The starting design is an antibody Fv modelled against a bacterial PadR family transcriptional regulator. Its heavy chain lies across strands and loops of the target, while its light chain sits mainly against the neighboring helices.

Target sequence: MPRSRLGELEEQVLLTVLRLGGESYAVPVARELGRLTAREVSPATAYMVLRRLEGRGLLVSSVGTPAPERGGRPRRFYRVVDEQALPALRESRNAMLALWDGLEARLGPS

Starting design: VH: EVQLVQSGAEVKKPGSSVKVSCKASGGSFDLSKISWVRQAPGQGLEWMGVINVIFRTTNYAQKFQGRVTITADESTSTAYMELSSLRSEDTAVYYCARTGEDLTPGTLLYWGQGTLVTVSS VL: NFMLTQPHSVSESPGKTVTISCTRSSGNIGSSYVQWYQQRPGSAPTTVIYENSKRPSGVPDRFSGSIDSSSNSASLTISGLKTEDEADYYCQSLDVSTWSVVFGGGTKLTVL

Predicted starting complex, target first:
């Protein structure tokens, strides 16, 4: 099936939403992705990627009721569309595993 | 200030069902996940399941799949847990717990006071 | 699926320091955040540590949390023990494979 492959950051954000329970928004995604990859990820970057993934049909979104404690700003929540997202992730993972095949021993003990 | 207030204690017969309520105040109800956790007398904490209020999606512990139903009513800011086909080993204190905003899921930051459900023949 | 293993009980004198361990059976301790809950007899649990090491408002700084990847464990450390710290303590993490909350078996802390 010819469709564009997930970019590295797209794959990472999609996996991060899955690790967070399949449903999340930009702030926790940026924090969790940054934590696990040991780099800084801004909420603005996470949001841009989440929107792109939604545009590709891999996420759906809904806007939450504004909370007074946060100055009344609404948040856009994203949920993974398993039927589209899981095949795309499997394809990306399988391609990477094929590239790694036979190379683990060269890295030595972790 | 976030508060969770649960319905009162119940005594049930084996084979019946129980529905416990958890009314939330403070924060944005639709932005949170509400988990249900039980504790049998003298035992540890046991997670039963969670609802994501905005998407109305649920995830149940395998042990309770088919017997538990978790729902939410946004108009009253209330979550419900219904456990069917009750047995004596379902005697426990049932807690609702809520994630904090901007926190990772599974962080049970706020807890209700607990609801004792006694199942006796 | 993984388990979180805690000692059944620990005890220590007032003013001393205690550490309660929480060992993850499979997968990496650092892959999901660890929370710690305090439960006094007859009461609901309260959160004393979230996201490995953060304290909710109102929890004193003598409560601290940490993780150790080499032993695949988390620890709750309580310094300056007080008699009111006598409680059951539970660690907890998320299993991302099932999105299930996993609790440790609990540790009874006795303060003599």
């Amino acid at each position: 099936m010819p469709r564009s492959r997930l970019g590295e950051l797209e794959e990472q954000v999609l996996l991060t939403v899955l690790r967070l329970g399949g449903e999340s928004y930009a702030v926790p995604v940026a924090r969790e992705l940054g934590r696990l990859t040991a780099r800084e990820v801004s909420p603005a970057t996470a949001y841009m990627v989440l929107r792109r993934l939604e545009g590709r049909g891999l996420l759906v979104s809904s806007v939450g009721t504004p909370a007074p404690e946060r100055g009344g700003r609404p948040r856009r929540f994203y949920r993974v569309v398993d039927e589209q997202a899981l095949p795309a992730l499997r394809e990306s993972r399988n391609a990477m595993l094929a590239l790694w095949d036979g190379l683990e021993a060269r890295l030595g003990p972790s | 200030e976030v508060q969770l207030v649960q319905s009162g204690a119940e005594v049930k017969k084996p084979g019946s069902s129980v529905k416990v309520s958890c009314k939330a105040s403070g924060g944005s109800f639709d932005l949170s996940k509400i988990s249900w956790v039980r504790q049998a007398p003298g035992q540890g904490l046991e997670w039963m399941g969670v609802i994501n209020v905005i998407f109305r999606t649920t995830n149940y512990a395998q042990k309770f799949q088919g017997r538990v139903t978790i729902t939410a009513d946004e108009s009253t800011s209330t979550a419900y847990m219904e456990l069917s086909s009750l047995r004596s080993e379902d005697t426990a204190v049932y807690y609702c717990a809520r994630t904090g905003e901007d926190l990772t899921p599974g962080t049970l930051l706020y807890w209700g006071q607990g609801t004792l459900v006694t199942v006796s023949s | 699926n993984f388990m979180l293993t805690q000692p059944h009980s620990v005890s220590e004198s007032p003013g001393k320091t205690v550490t309660i361990s929480c060992t993850r059976s499979s997968g990496n301790i650092g892959s999901s955040y660890v929370q710690w809950y305090q439960q006094r007899p007859g009461s609901a649990p309260t959160t004393v540590i979230y996201e490995n090491s953060k304290r909710p408002s109102g929890v004193p700084d003598r409560f601290s949390g940490s993780i150790d990847s080499s032993s695949n464990s988390a620890s709750l450390t309580i310094s300056g023990l007080k008699t009111e710290d006598e409680a059951d303590y539970y660690c907890q993490s998320l299993d991302v494979s099932t999105w299930s909350v996993v609790f440790g078996g609990g540790t009874k802390l006795t303060v003599l």

Residues are numbered sequentially along each chain. Heavy-chain I54 and F55 rest against target F77, heavy-chain E101 and D102 pair with target arginines, and the light chain meets target R19, R31 and R35. All structures and outcomes here come from computed predictions of the interface, not from measurement.

In the first trial, light-chain W99Y leaves the score about unchanged. The CDR-L3 tryptophan hydrogen-bonds to the backbone of target L18 and lies against L18, G21 and G22. Tyrosine instead packs against target L20 and G21 and bonds to their backbone, suggesting that either aromatic hydrogen-bond donor can serve. Tryptophan stays.

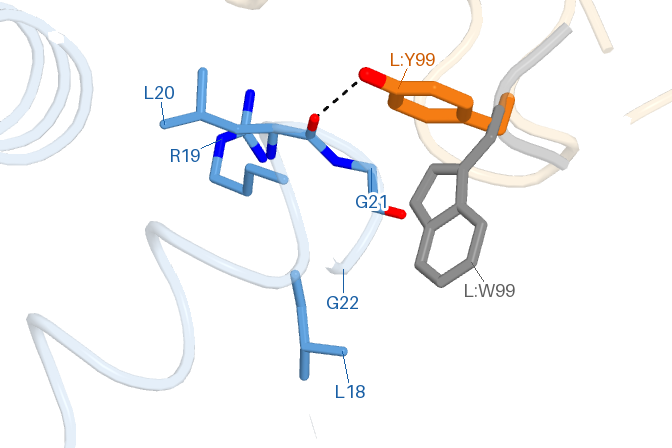
Light-chain W99Y beside target L18 to G22, with the old side chain gray, the new one orange and target residues blue. Dashes in these pictures mark polar contacts in a single prediction; only those that persist from model to model count as bonds in the text.

Heavy-chain D102T is also neutral in the calculation. This CDR-H3 aspartate bonds to target Y25, packs against Y25 and V27, and forms a salt bridge with R75. Threonine retains only the backbone hydrogen bond to target R31. Heavy-chain E101 gains a backbone bond to target Y25, which may offset some of the loss.

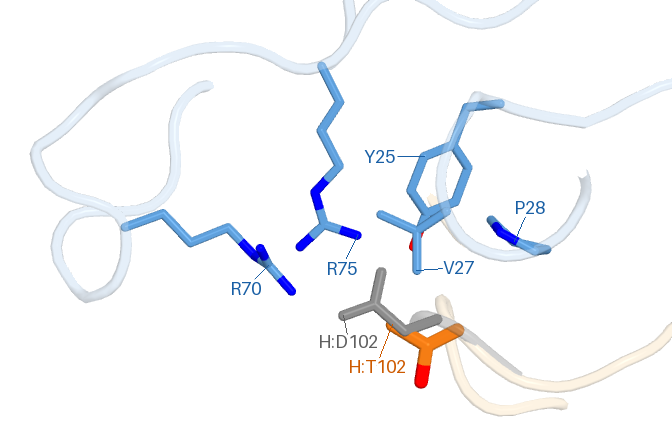
Heavy-chain D102T among target Y25, V27, P28, R70 and R75.

Heavy-chain L103D scores about level with the start. Leucine only grazes target R31, and aspartate finds no lasting partner despite the nearby positive charge. Heavy-chain D102 loses a hydrogen bond to target Y25 and its salt bridge to R75, at no evident cost.

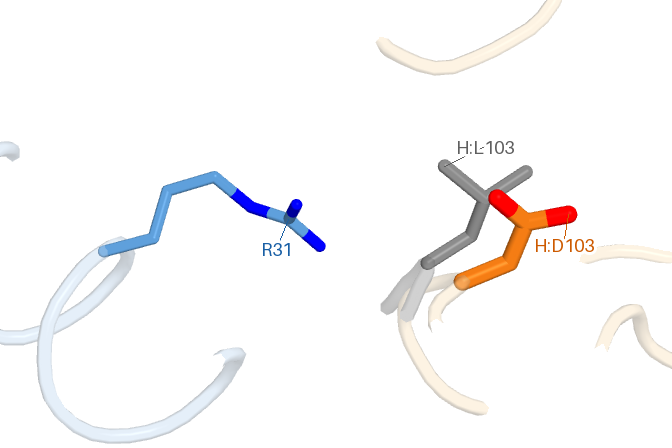
Heavy-chain L103D near target R31.

With heavy-chain S28T, predicted binding is essentially the same. The CDR-H1 serine just brushes target T65, and threonine makes no stable contact. Both may be too short to engage this target loop.

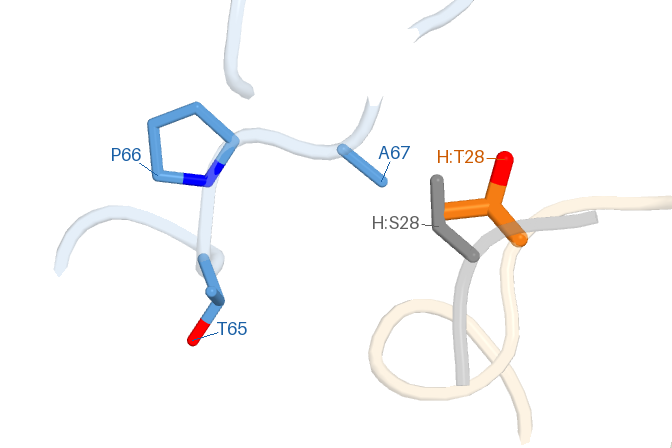
Heavy-chain S28T beside target T65, P66 and A67.

Light-chain S31D is neither favored nor disfavored by the calculation. The CDR-L1 serine bonds through its backbone to target R19 and R35. Aspartate keeps the bond to R19 and adds a salt bridge there but loses the bond to R35, plausibly an even exchange. The starting design remains the current lead.

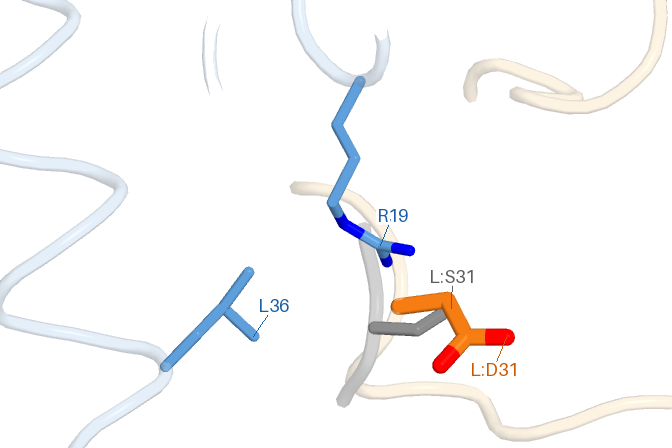
Light-chain S31D with target R19 and L36.

Heavy-chain S28I is superior by the score. Where serine scarcely reaches target T65, isoleucine packs against both T65 and A67. Since threonine is also branched yet brings no gain, the likely advantage is isoleucine's longer nonpolar surface. This swap is carried forward in the current lead.

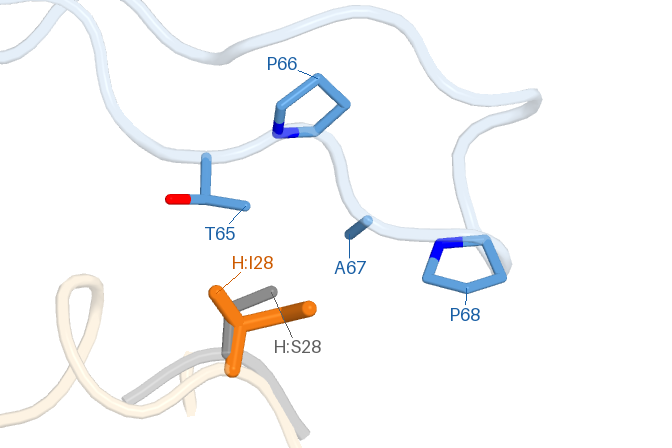
Heavy-chain S28I alongside target T65 to P68.

Heavy-chain D102L, made on that lead, is predicted to weaken binding greatly. Aspartate engages target Y25, V27, R31 and R75, whereas the leucine variant cannot be placed reliably, so its contacts are unknown. Threonine was tolerated earlier, so losing the charge alone is an unlikely explanation. The site may need a small polar side chain and accommodate a bulkier hydrophobic one poorly.

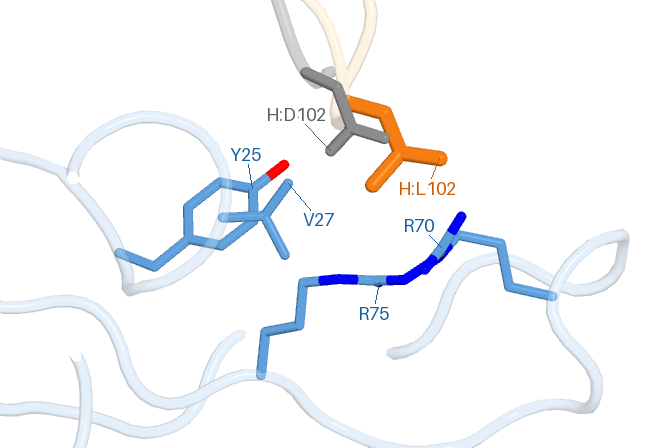
Heavy-chain D102L with target Y25, V27, R70 and R75.

The calculation disfavors heavy-chain D30S. The CDR-H1 aspartate packs against target T65 and hydrogen-bonds to both its backbone and side chain. Serine hardly reaches that residue, and heavy-chain I28 also loses its packing there. The carboxylate appears to help hold the binder and target loops together, and it is retained.

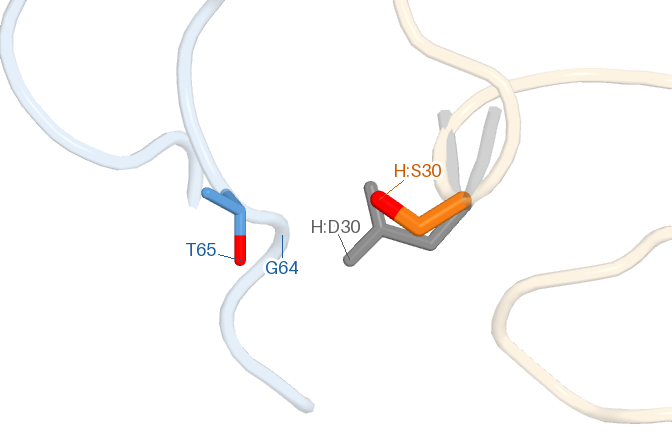
Heavy-chain D30S next to target G64 and T65.

Heavy-chain F55M is inferior to the current lead by the score. The CDR-H2 phenylalanine covers target E23, S62, F77, Y78 and R79, while methionine gives up S62 and Y78. A flexible chain, although hydrophobic, probably covers this strand surface less well than a flat ring.

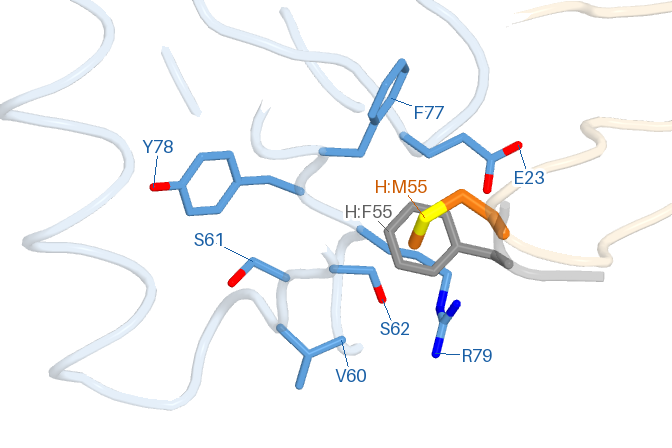
Heavy-chain F55M with target E23, S62, F77, Y78 and R79.

Heavy-chain F55Q is strongly disfavored by the calculation. The prediction yields no dependable arrangement of the complex, so nothing can be said about what replaces the ring's packing. Taken with methionine, the result suggests that losing the ring is costly and that adding polarity costs more. Phenylalanine stays.

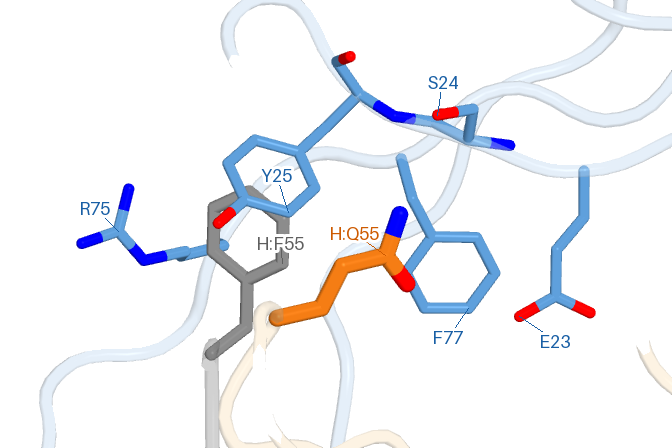
Heavy-chain F55Q, with the old binder overlaid on the new pose, near target E23, S24, Y25, R75 and F77.

At the adjacent position, heavy-chain I54Q is predicted to weaken binding. Isoleucine lies against target S62 and F77. Glutamine still touches F77 but trades the S62 packing for a hydrogen bond. That bond may not repay the cost of removing water from an amide, and the swap is not kept.

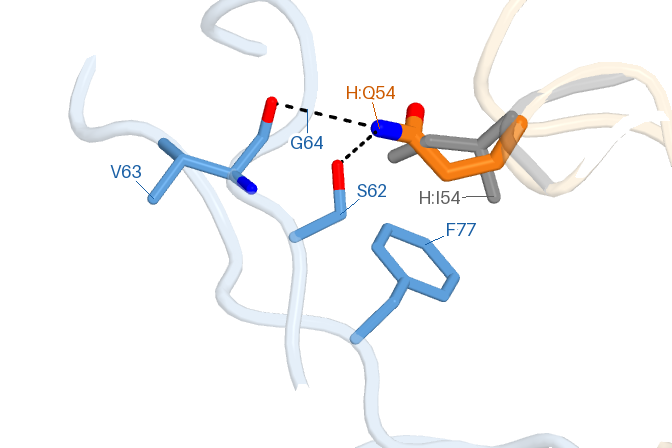
Heavy-chain I54Q beside target S62, V63, G64 and F77.

Light-chain L94Y is favored by the calculation. The CDR-L3 leucine skims target R19, and tyrosine extends to L20 and G21 but touches them just as lightly. Elsewhere, heavy-chain K33 gains a bond to the backbone of target L20, heavy-chain D102 packs against target Y25, and heavy-chain I28 shifts from target T65 to E69. The tyrosine's own contacts do not explain the gain, which may be indirect. It joins heavy-chain S28I in the current lead.

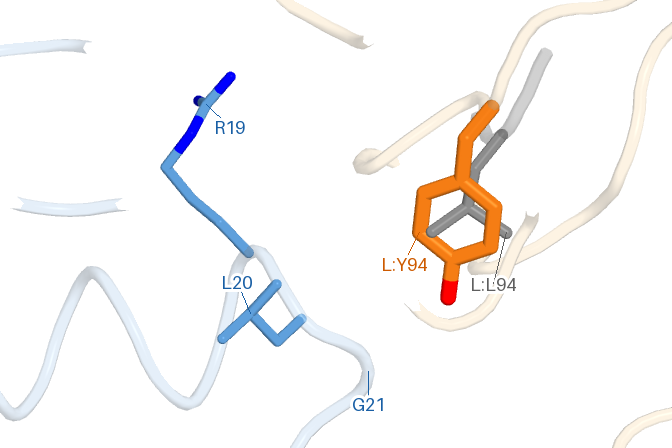
Light-chain L94Y near target R19, L20 and G21.

Heavy-chain L31E is predicted to strengthen binding. The CDR-H1 leucine contacts only target F77. Glutamate preserves that contact, packs against target G64, hydrogen-bonds to the backbone of T65, and forms salt bridges with R70 and R75. Its carbon stem seems to do leucine's job while its tip reaches polar partners. Some contacts elsewhere lapse, including the recent bond from heavy-chain K33 to target L20. The swap enters the current lead.

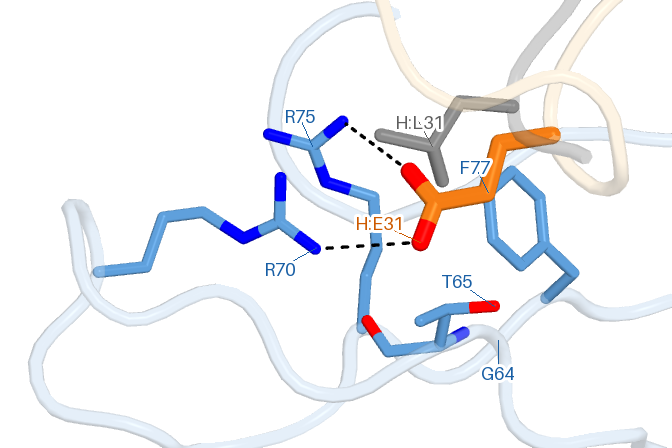
Heavy-chain L31E among target G64, T65, R70, R75 and F77.

Heavy-chain L103N makes no appreciable difference to the score. Leucine's glancing touch on target R31 disappears, and asparagine, like aspartate before it, holds no persistent contact. This side chain appears to contribute little, and leucine remains.

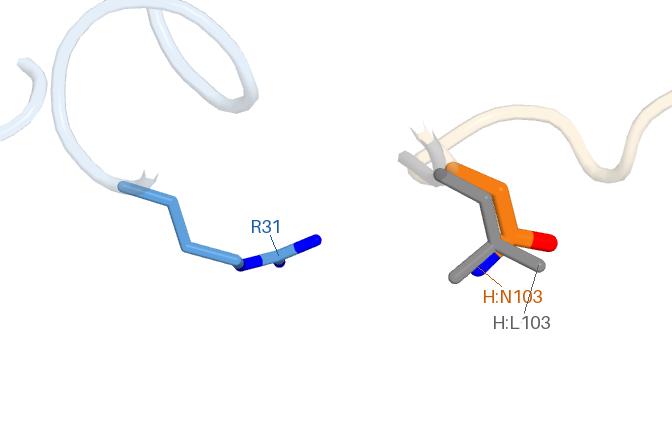
Heavy-chain L103N near target R31.

Heavy-chain E31W is on a par with the current lead by the score. Tryptophan gives up glutamate's salt bridges but keeps a hydrogen bond to the backbone of target T65, and it lies against A67, R70, R75 and F77. Negative charge therefore seems optional here. What both residues offer over leucine is the T65 bond and the reach to engage both arginines, whether by charge or by packing. Glutamate is retained.

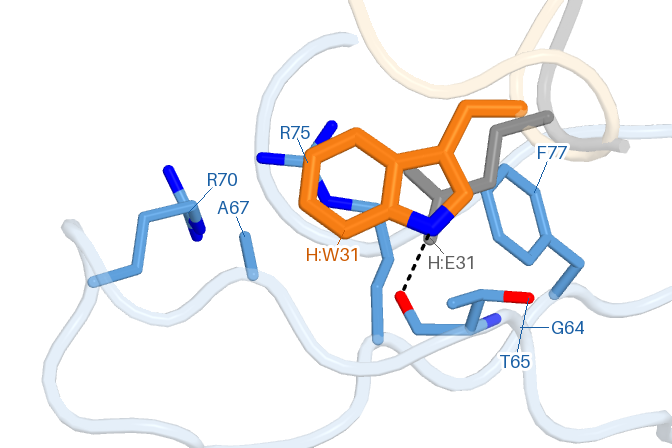
Heavy-chain E31W among target G64, T65, A67, R70, R75 and F77.

The highest-ranked design in the series is heavy-chain S28I + heavy-chain L31E + light-chain L94Y. It is far superior to the start by the score, and its interface is predicted with confidence.

Final design: VH: EVQLVQSGAEVKKPGSSVKVSCKASGGIFDESKISWVRQAPGQGLEWMGVINVIFRTTNYAQKFQGRVTITADESTSTAYMELSSLRSEDTAVYYCARTGEDLTPGTLLYWGQGTLVTVSS VL: NFMLTQPHSVSESPGKTVTISCTRSSGNIGSSYVQWYQQRPGSAPTTVIYENSKRPSGVPDRFSGSIDSSSNSASLTISGLKTEDEADYYCQSYDVSTWSVVFGGGTKLTVL

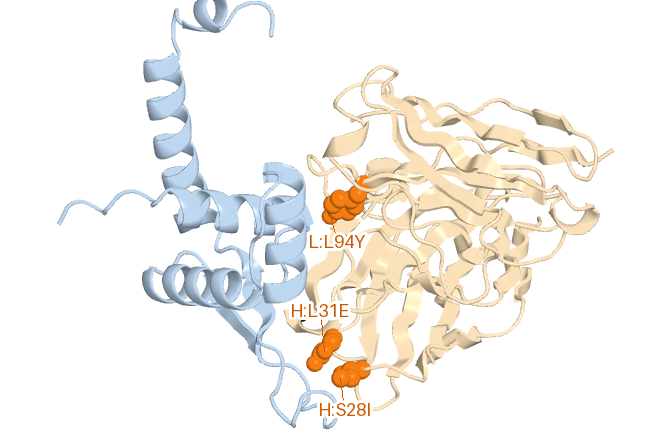
The whole final complex, with the target pale blue, the binder pale orange and side chains that differ from the start as orange spheres.

Against this target, the predictions favor nonpolar cover for the strand surface around F77, supplied by isoleucine at heavy-chain 54 and an aromatic ring at heavy-chain 55. Along the target's T65 loop, they favor a hydrophobic side chain with enough reach at heavy-chain 28 and a hydrogen-bonding aspartate at heavy-chain 30. Heavy-chain 31 scores best with a residue that bonds to the target T65 backbone and reaches R70 and R75, as glutamate and tryptophan do. Small polar residues suit heavy-chain 102, and tyrosine is preferred to leucine at light-chain 94, for reasons that remain uncertain.

Heavy-chain 103 and light-chain 31 and 99 tolerate the swaps tried, without benefit. The calculations argue against polar amides at heavy-chain 54 or 55, replacing the ring at heavy-chain 55 with a flexible chain, shortening heavy-chain 30 to serine, and placing leucine at heavy-chain 102.